# Interface edits in a minibinder against RsfS

The target was the ribosomal silencing factor RsfS from Actinomycetota.

Target sequence: MGNSGSRSLASALSRHAGVTRGLTLKPETSAAPLPTWPIPASTHQLLEAAVTGAAEKIGLNLTVLYCGELIDAFDALVVVSGRNDRQVRAIAEEIERLVQIQGRKPLREEGWSDGRWVALDYGDVIVHVFDEEAREYYDLEHLWSAAPIYRP

Starting binder sequence: MSDFRTVARGLYAAALADSGSSGLAFRLLEEDDDSMTVEARSPSGVTRIARAERVDDDTYLARIENSDRLYRIERNGRITEIDRDEYDRLR

Here is the predicted structure of the unmutated complex.
Amino acid sequence: MGNSGSRSLASALSRHAGVTRGLTLKPETSAAPLPTWPIPASTHQLLEAAVTGAAEKIGLNLTVLYCGELIDAFDALVVVSGRNDRQVRAIAEEIERLVQIQGRKPLREEGWSDGRWVALDYGDVIVHVFDEEAREYYDLEHLWSAAPIYRP
Amino acid sequence: MSDFRTVARGLYAAALADSGSSGLAFRLLEEDDDSMTVEARSPSGVTRIARAERVDDDTYLARIENSDRLYRIERNGRITEIDRDEYDRLR
């Protein structure tokens, strides 16, 4: 326990928690670029790599949730599905590879062995790659429904 | 509970901080007018049960099973870790 988990509430609250804007960042086509709206450039670059990696492995229902106004612990979630454990791992692997080309590695990662749900925690972004059953069970998008969203 | 999403996000933040996991997802276990209980789980199977109980119109007290850490969640979305004395006073 303690402050070693860098996103403890004490640490996370150094960023102002927040006021939701209620805006939705909806792309018009499947090729629409990610919004560059005010997030750090490094966070945007990571999100671009994650979106590209998920698309390269035909990830399903790719969704980016811009949570920074609602919580201090992280700025964004990437949520994407694979049809089976092999695709879940392939999506997560490609995302990690593309993000590593930008010089970033996860602070923590979990779920590789089962392949039903892989999480990659980069601090500012958490990537969740689920199989369909796990995604339905946890309904993360409903929790963050007030966050601006991007769906390619 | 009209505050559902605000309380649920507070419980998520508390569980994330307590678990040290790479990420959590959670689901609602129980909700009534004055309380909410969620199960938070990580991909590796780390599980937390987090509970919030309303103590007045604008304030909830929250805790994680098997953890000493205590929280106040306010209707405006503010979450604050508190000590046992404050928790007992508000309860």
């Amino acid at each position: 326990m303690g402050n070693s988990g860098s996103r403890s509430l004490a640490s996370a609250l150094s960023r102002h928690a927040g006021v939701t804007r209620g805006l939705t960042l909806k792309p018009e086509t499947s090729a629409a670029p990610l919004p560059t709206w005010p997030i750090p450039a490094s966070t945007h670059q990571l999100l671009e790599a994650a979106v590209t990696g998920a698309a390269e492995k035909i990830g399903l229902n790719l969704t980016v949730l811009y949570c920074g106004e609602l919580i201090d612990a992280f700025d964004a979630l990437v949520v994407v599905s694979g049809r089976n454990d092999r695709q879940v791992r392939a999506i997560a692997e490609e995302i990690e590879r593309l993000v590593q080309i930008q010089g970033r590695k996860p602070l923590r990662e979990e779920g590789w062995s089962d392949g039903r749900w892989v999480a990659l925690d980069y601090g500012d972004v958490i990537v969740h790659v689920f199989d369909e059953e796990a995604r339905e069970y946890y309904d993360l998008e409903h929790l963050w429904s007030a966050a601006p969203i991007y769906r390619p | 509970m009209s505050d559902f999403r605000t309380v649920a996000r507070g419980l998520y933040a508390a569980a994330l901080a307590d678990s040290g996991s790479s990420g959590l997802a959670f689901r609602l276990l129980e909700e009534d007018d004055d309380s909410m209980t969620v199960e938070a789980r990580s991909p590796s199977g780390v599980t937390r049960i987090a509970r919030a109980e309303r103590v007045d119109d604008d304030t909830y007290l929250a805790r994680i099973e098997n953890s000493d850490r205590l929280y106040r969640i306010e209707r405006n979305g503010r979450i604050t870790e508190i000590d046992r004395d404050e928790y007992d006073r508000l309860r």

All structures and binding effects were computed rather than measured, and may be mistaken.

## 1. Tyr12→Arg, Ser22→Leu

In the starting binder, the first parent, helix residue Tyr12 contacted target Phe74, Leu143 and Trp144, while loop residue Ser22 hydrogen-bonded to target Glu110. Once both edits were made, the binder was predicted to bind more loosely. It could not be placed reliably, perhaps because arginine brought charge to a hydrophobic patch.

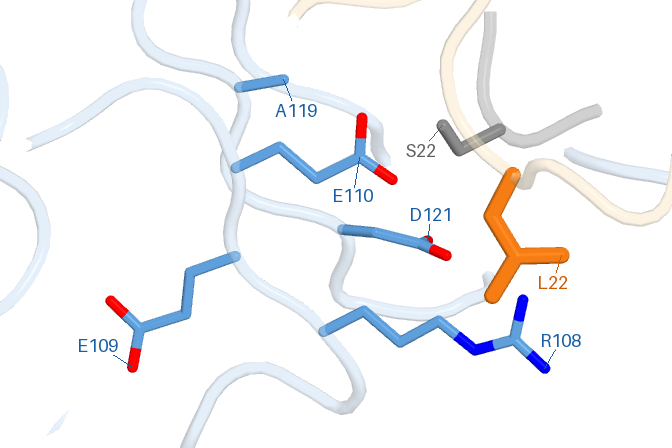
Ser22→Leu near target Arg108 and Glu110, with the old side chain gray, the new orange and target residues blue. In every panel, a dashed line is a polar contact in that particular model; the discussion ignores those that don't recur across predictions.

## 2. Phe4→Asn, Arg9→Trp, Leu24→Gln

Binder Phe4 touched target His142, Arg9 lay against target Leu70, Leu143 and Trp144, and Leu24 grazed target Trp117. Under these edits, predicted affinity held roughly steady, and the parent was retained. Asn4 made no lasting contact, while Trp9 reached target Cys67 and Leu77 in a shifted pose, possibly offsetting the loss.

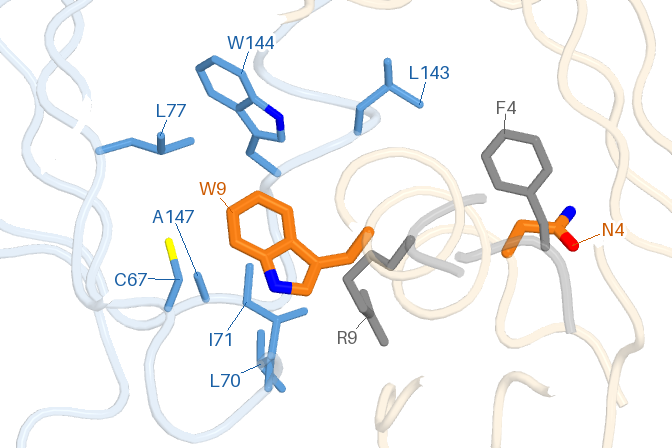
Arg9→Trp and Phe4→Asn with target Cys67, Leu70, Leu77 and Trp144.

## 3. Ser22→Asn, Gly23→Phe, Ala25→Met

Binder Ser22 bonded to target Glu110, Gly23 skimmed it, and Ala25 met target Trp117, Tyr138 and Leu140. Modelled binding under these edits was broadly preserved, so the parent stayed. Phe23 covered much of the surface that residue 22 vacated, and Met25 added target His128 and Phe130. Extra packing may have balanced lost hydrogen bonds to Glu110.

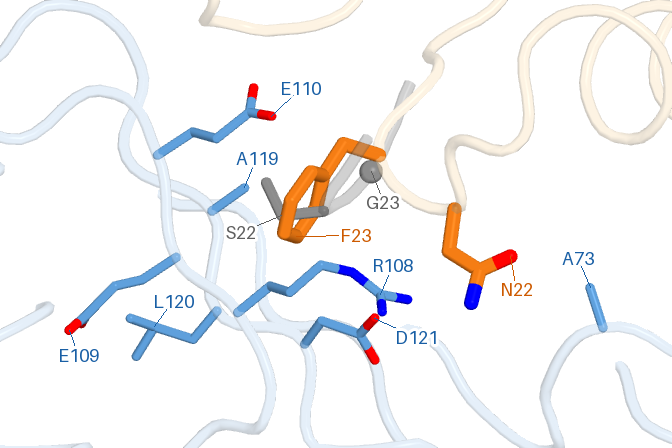
Gly23→Phe and Ser22→Asn with target Arg108, Glu110 and Asp121.

## 4. Arg9→Tyr, Pro43→His

Binder Arg9 adjoined target Leu70, Leu143 and Trp144, and loop residue Pro43 rested on target Glu110, Trp117 and Ala119. The model output for this candidate was greatly impaired binding. No dependable complex emerged; histidine may have fitted proline's compact site poorly.

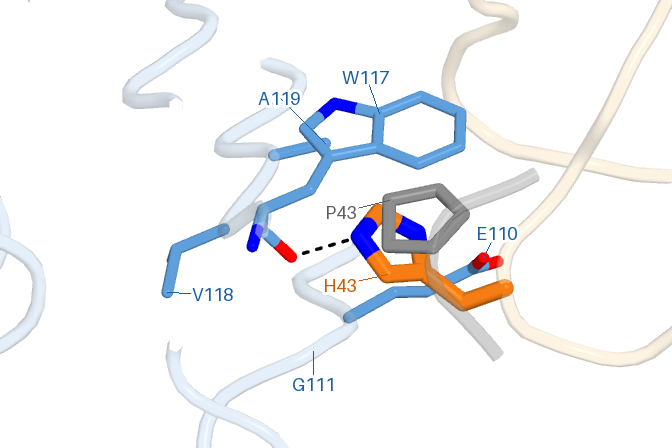
Pro43→His with target Glu110, Trp117 and Ala119.

## 5. Ser22→Gly, Pro43→Ile

Binder Ser22 and Pro43 met target Glu110 from separate loops. The edited form was predicted to grip the target far less tightly. Its placement was uncertain, but adding glycine and removing proline could have loosened both loops.

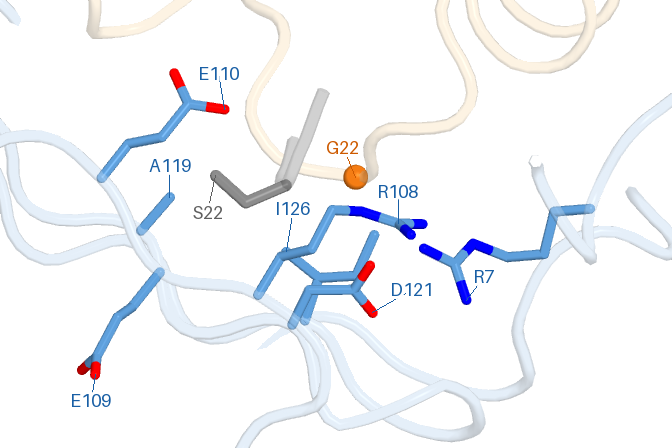
Ser22→Gly, laid onto the parent's pose, with target Arg108 and Glu110.

## 6. Ala8→Gln, Leu16→Tyr

On the binder's first helix, Ala8 grazed target Leu143 and Leu16 contacted target Phe74. The edits left the predicted hold tighter, and this candidate became the parent. Gln8 remained peripheral, whereas Tyr16 met target Ala73 and Ile126 and hydrogen-bonded to target Asp121. A ring tipped with a hydroxyl plausibly suited this partly polar site, although neither edit was tested alone.

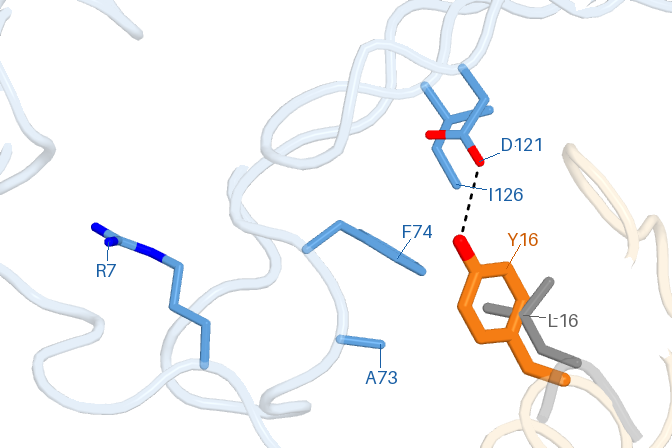
Leu16→Tyr with target Ala73, Phe74, Asp121 and Ile126.

## 7. Arg5→Leu, Gln8→Ala

Binder Arg5 hydrogen-bonded to target His142, and Gln8 lightly brushed target Leu143. Once these edits were adopted, the binder was computed to bind more tightly, making it the new parent. Leu5 settled against Leu143, while the restored Ala8 stayed marginal. Nonpolar contact may have been worth more here than hydrogen bonds competing with water.

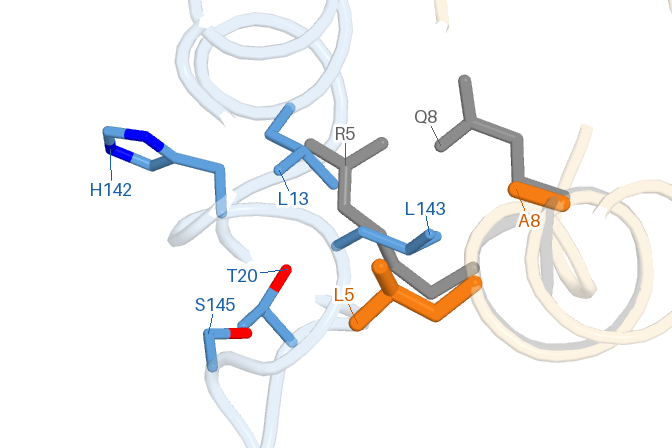
Arg5→Leu and Gln8→Ala near target His142 and Leu143, with the old binder laid onto the new pose.

## 8. Leu5→Asp, Ala8→Asn, Arg27→Tyr

Binder Leu5 and Ala8 faced target Leu143, and strand residue Arg27 hydrogen-bonded to target Tyr137. Under these edits, predicted affinity fell sharply. No reliable pose was found; polar groups beside Leu143 may have been costly to bury.

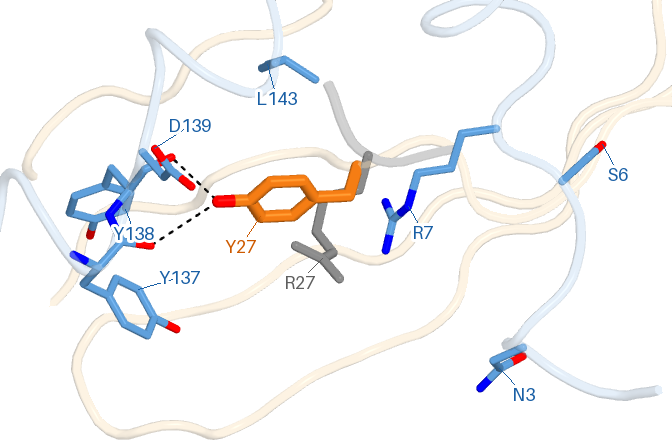
Arg27→Tyr with target Tyr137, Tyr138 and Asp139.

## 9. Ala8→Val, Arg9→Val, Arg27→Tyr

Binder Ala8 skimmed target Leu143, Arg9 bonded to that residue's backbone, and Arg27 engaged target Tyr137. Predicted binding under these edits was severely impaired. Val8 contacted Leu143 and Tyr27 still bonded to Tyr137, but Val9 reached only target Trp144. Valine was probably too short to span arginine's site, and two β-branched residues may have strained the helix.

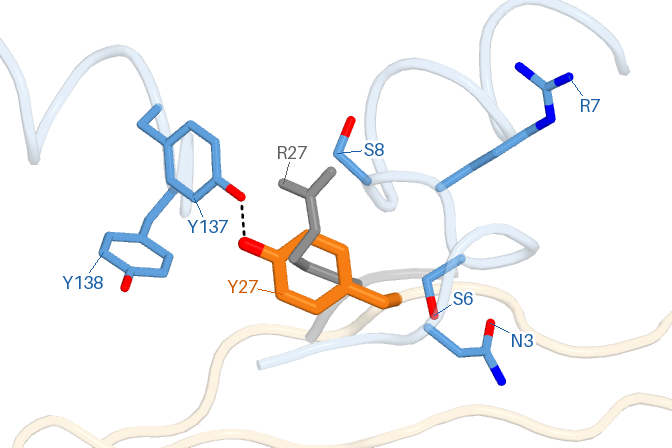
Arg27→Tyr with target Ser8 and Tyr137.

## 10. Arg9→His, Ser42→Phe

Binder Arg9 spanned target Leu70, Leu143 and Trp144, while strand residue Ser42 hydrogen-bonded to target Glu110. The model indicated much weaker binding. His9 kept arginine's contacts, but Phe42 merely brushed target Trp117, and binder positions 42 and 44 both lost side-chain bonds to Glu110. Disruption around this carboxylate seemed the likelier cause.

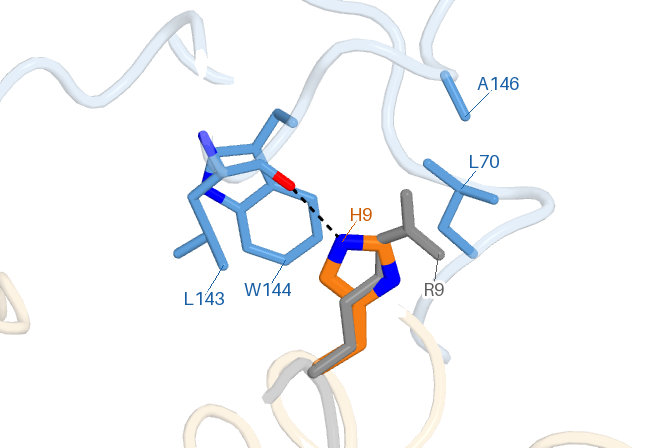
Arg9→His with target Leu70, Leu143 and Trp144.

## 11. Leu5→Val, Arg9→Phe

Binder Leu5 and Arg9 converged on target Leu143. The edited form was expected to grip far less tightly. It lacked a trustworthy pose, leaving the cause unclear, especially as candidate 2 had tolerated an aromatic residue at position 9.

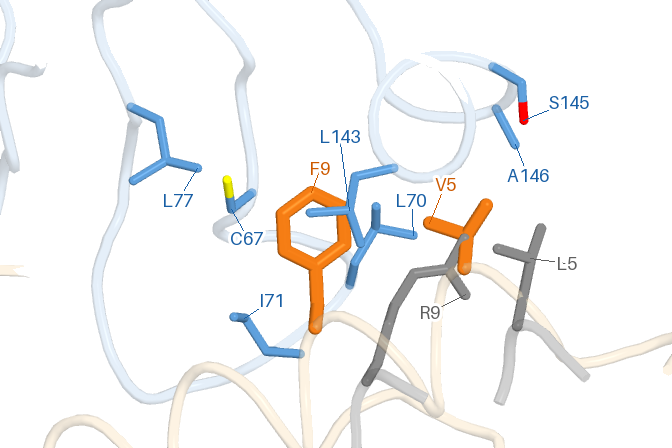
Arg9→Phe and Leu5→Val with target Leu70, Ile71 and Leu143.

## 12. Glu31→Arg, Ser42→Thr, Ser44→Leu

Binder Glu31 had no stable target partner, whereas both serines hydrogen-bonded to target Glu110. The edits left the modelled hold far looser than the parent's. The pose moved, and neither Thr42 nor Leu44 bonded to Glu110. New bonds from binder Ser21 and Ser22 apparently could not replace those of the two small hydroxyl donors.

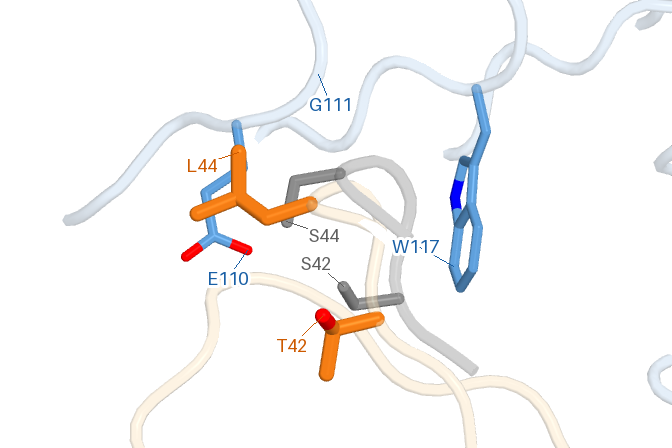
Ser44→Leu and Ser42→Thr near target Glu110 and Trp117, with the parent laid onto the new pose.

## 13. Tyr12→Trp, Ser22→Pro, Arg41→Met

Binder Tyr12 lay among target Ile71, Phe74, Leu143 and Trp144, Ser22 bonded to target Glu110, and Arg41 touched target Tyr138. With these edits adopted, the binder was predicted to bind more tightly and became the parent. In a shifted pose, Trp12 added target Ile126, Pro22 added target Asp121, and Met41 retained Tyr138. Proline gave up serine's hydrogen bonds, but binder Ser21 now bonded to Glu110. A larger ring and a stiffer loop may both have contributed.

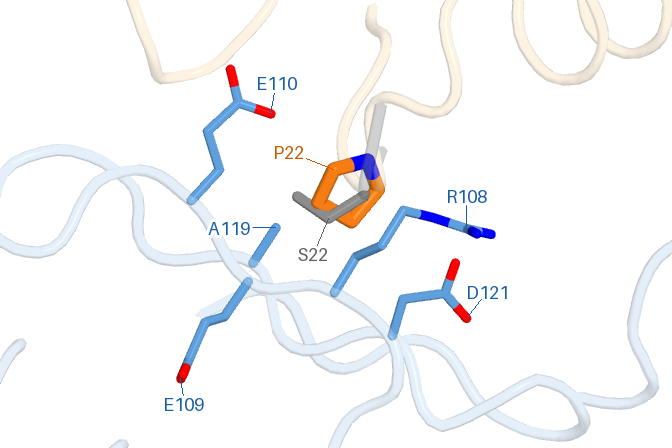
Ser22→Pro with target Arg108, Glu110 and Asp121.

## 14. Arg9→Tyr, Ala25→Phe

Binder Arg9 contacted target Leu70, Leu143 and Trp144, and Ala25 sat against target Trp117 and Tyr138. Under these edits, computed affinity dropped steeply. Tyr9 kept the bond to Leu143's backbone and Phe25 gained target His128 and Leu140, yet binder Trp12 lost Leu143. The new rings may have pushed the binder out of register.

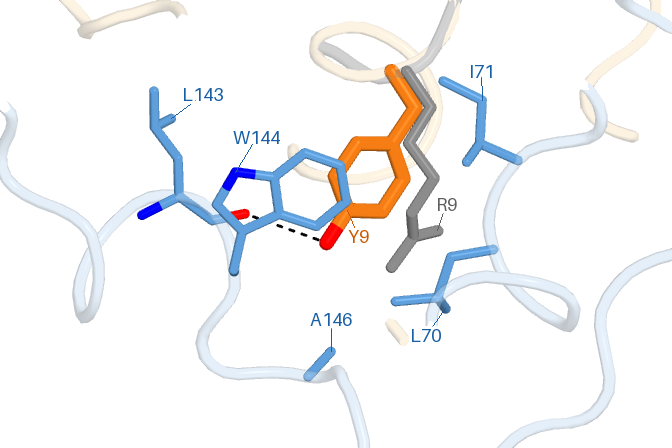
Arg9→Tyr near target Leu70 and Trp144, with the parent laid onto the new pose.

## 15. Leu5→Arg, Gly23→Asp, Tyr60→Trp

Binder Leu5 touched target Leu143, Gly23 lay near target Glu110, and Tyr60 made no persistent target contact. Predicted binding under these edits was greatly impaired. Arg5 formed a salt bridge with target Glu28 but left Leu143, and Trp60 remained uninvolved. Asp23 sat close to Glu110, suggesting charge repulsion.

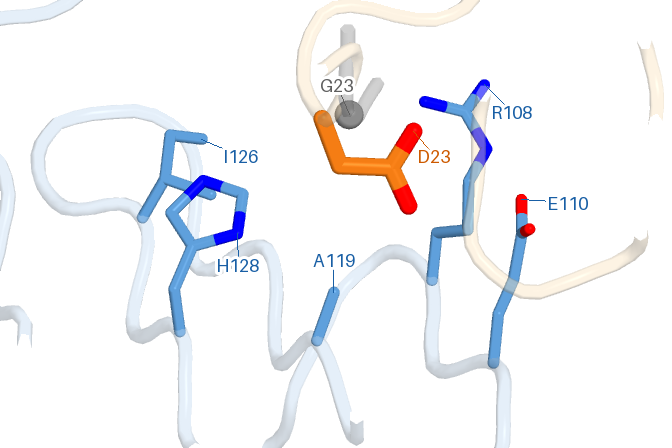
Gly23→Asp near target Glu110 and Ala119, with the parent laid onto the new pose.

## 16. Tyr16→Leu, Gly23→Asp

Binder Tyr16 hydrogen-bonded to target Arg108 and Asp121, and Gly23 bordered target Glu110. The model returned far weaker binding. The pose shifted, Leu16 only grazed target Ala73, and Asp23 found no steady partner. Losing tyrosine's bonds and adding charge near an acidic site probably both mattered.

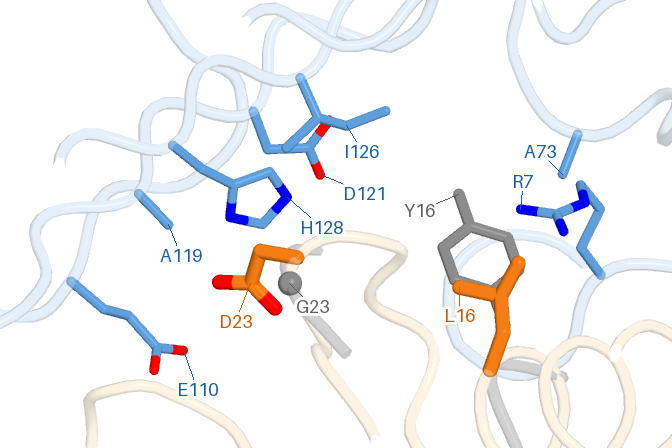
Tyr16→Leu and Gly23→Asp near target Ala73, Glu110 and Asp121, with the parent laid onto the new pose.

## 17. Ala8→Ser, Pro43→Ala

Binder Ala8 brushed target Leu143, and Pro43 rested against target Glu110 and Trp117. This form was predicted to grip much less tightly. Ser8 stayed marginal, and Ala43 kept both partners, even adding a backbone bond to Glu110. These local contacts did not explain the decline, though the pose moved and binder Leu5 lost Leu143. Proline's rigidity may have mattered.

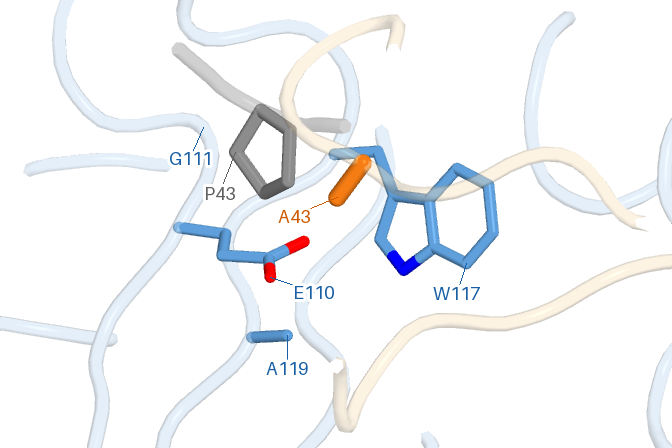
Pro43→Ala with target Glu110 and Trp117.

## The resulting design and the target's preferences

Candidate 13 was the best overall, with a confidently modelled interface and far better predicted binding than the start. It carried Arg5→Leu, Tyr12→Trp, Leu16→Tyr, Ser22→Pro and Arg41→Met.

Final binder sequence: MSDFLTVARGLWAAAYADSGSPGLAFRLLEEDDDSMTVEAMSPSGVTRIARAERVDDDTYLARIENSDRLYRIERNGRITEIDRDEYDRLR

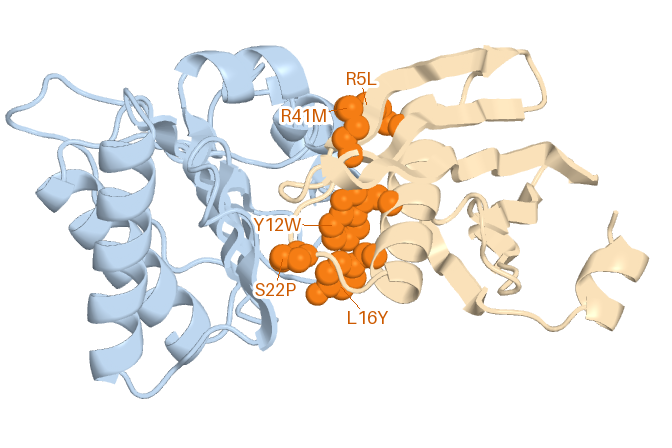
The final complex, with the target pale blue, the binder pale orange and side chains differing from the start as orange spheres.

Because edits always came together, individual preferences remained inferences. On the binder's helix, the predictions favored leucine at 5, long-reaching arginine at 9 and tryptophan at 12 over the hydrophobic patch around target Leu143 and Trp144, with tyrosine at 16 bonding to target Arg108 and Asp121. Around target Glu110, they favored small hydroxyl donors at binder positions 21, 42 and 44, flanked by prolines at 22 and 43. Nonpolar binder residues Ala25 and Met41 covered target Tyr138.

The predictions disfavored candidates with acidic residues at binder positions 5 or 23, arginine at 12, larger replacements for Ser42 and Ser44, or any tested substitute for Pro43. Among replacements for binder Arg9, only tryptophan appeared in a candidate that matched its parent.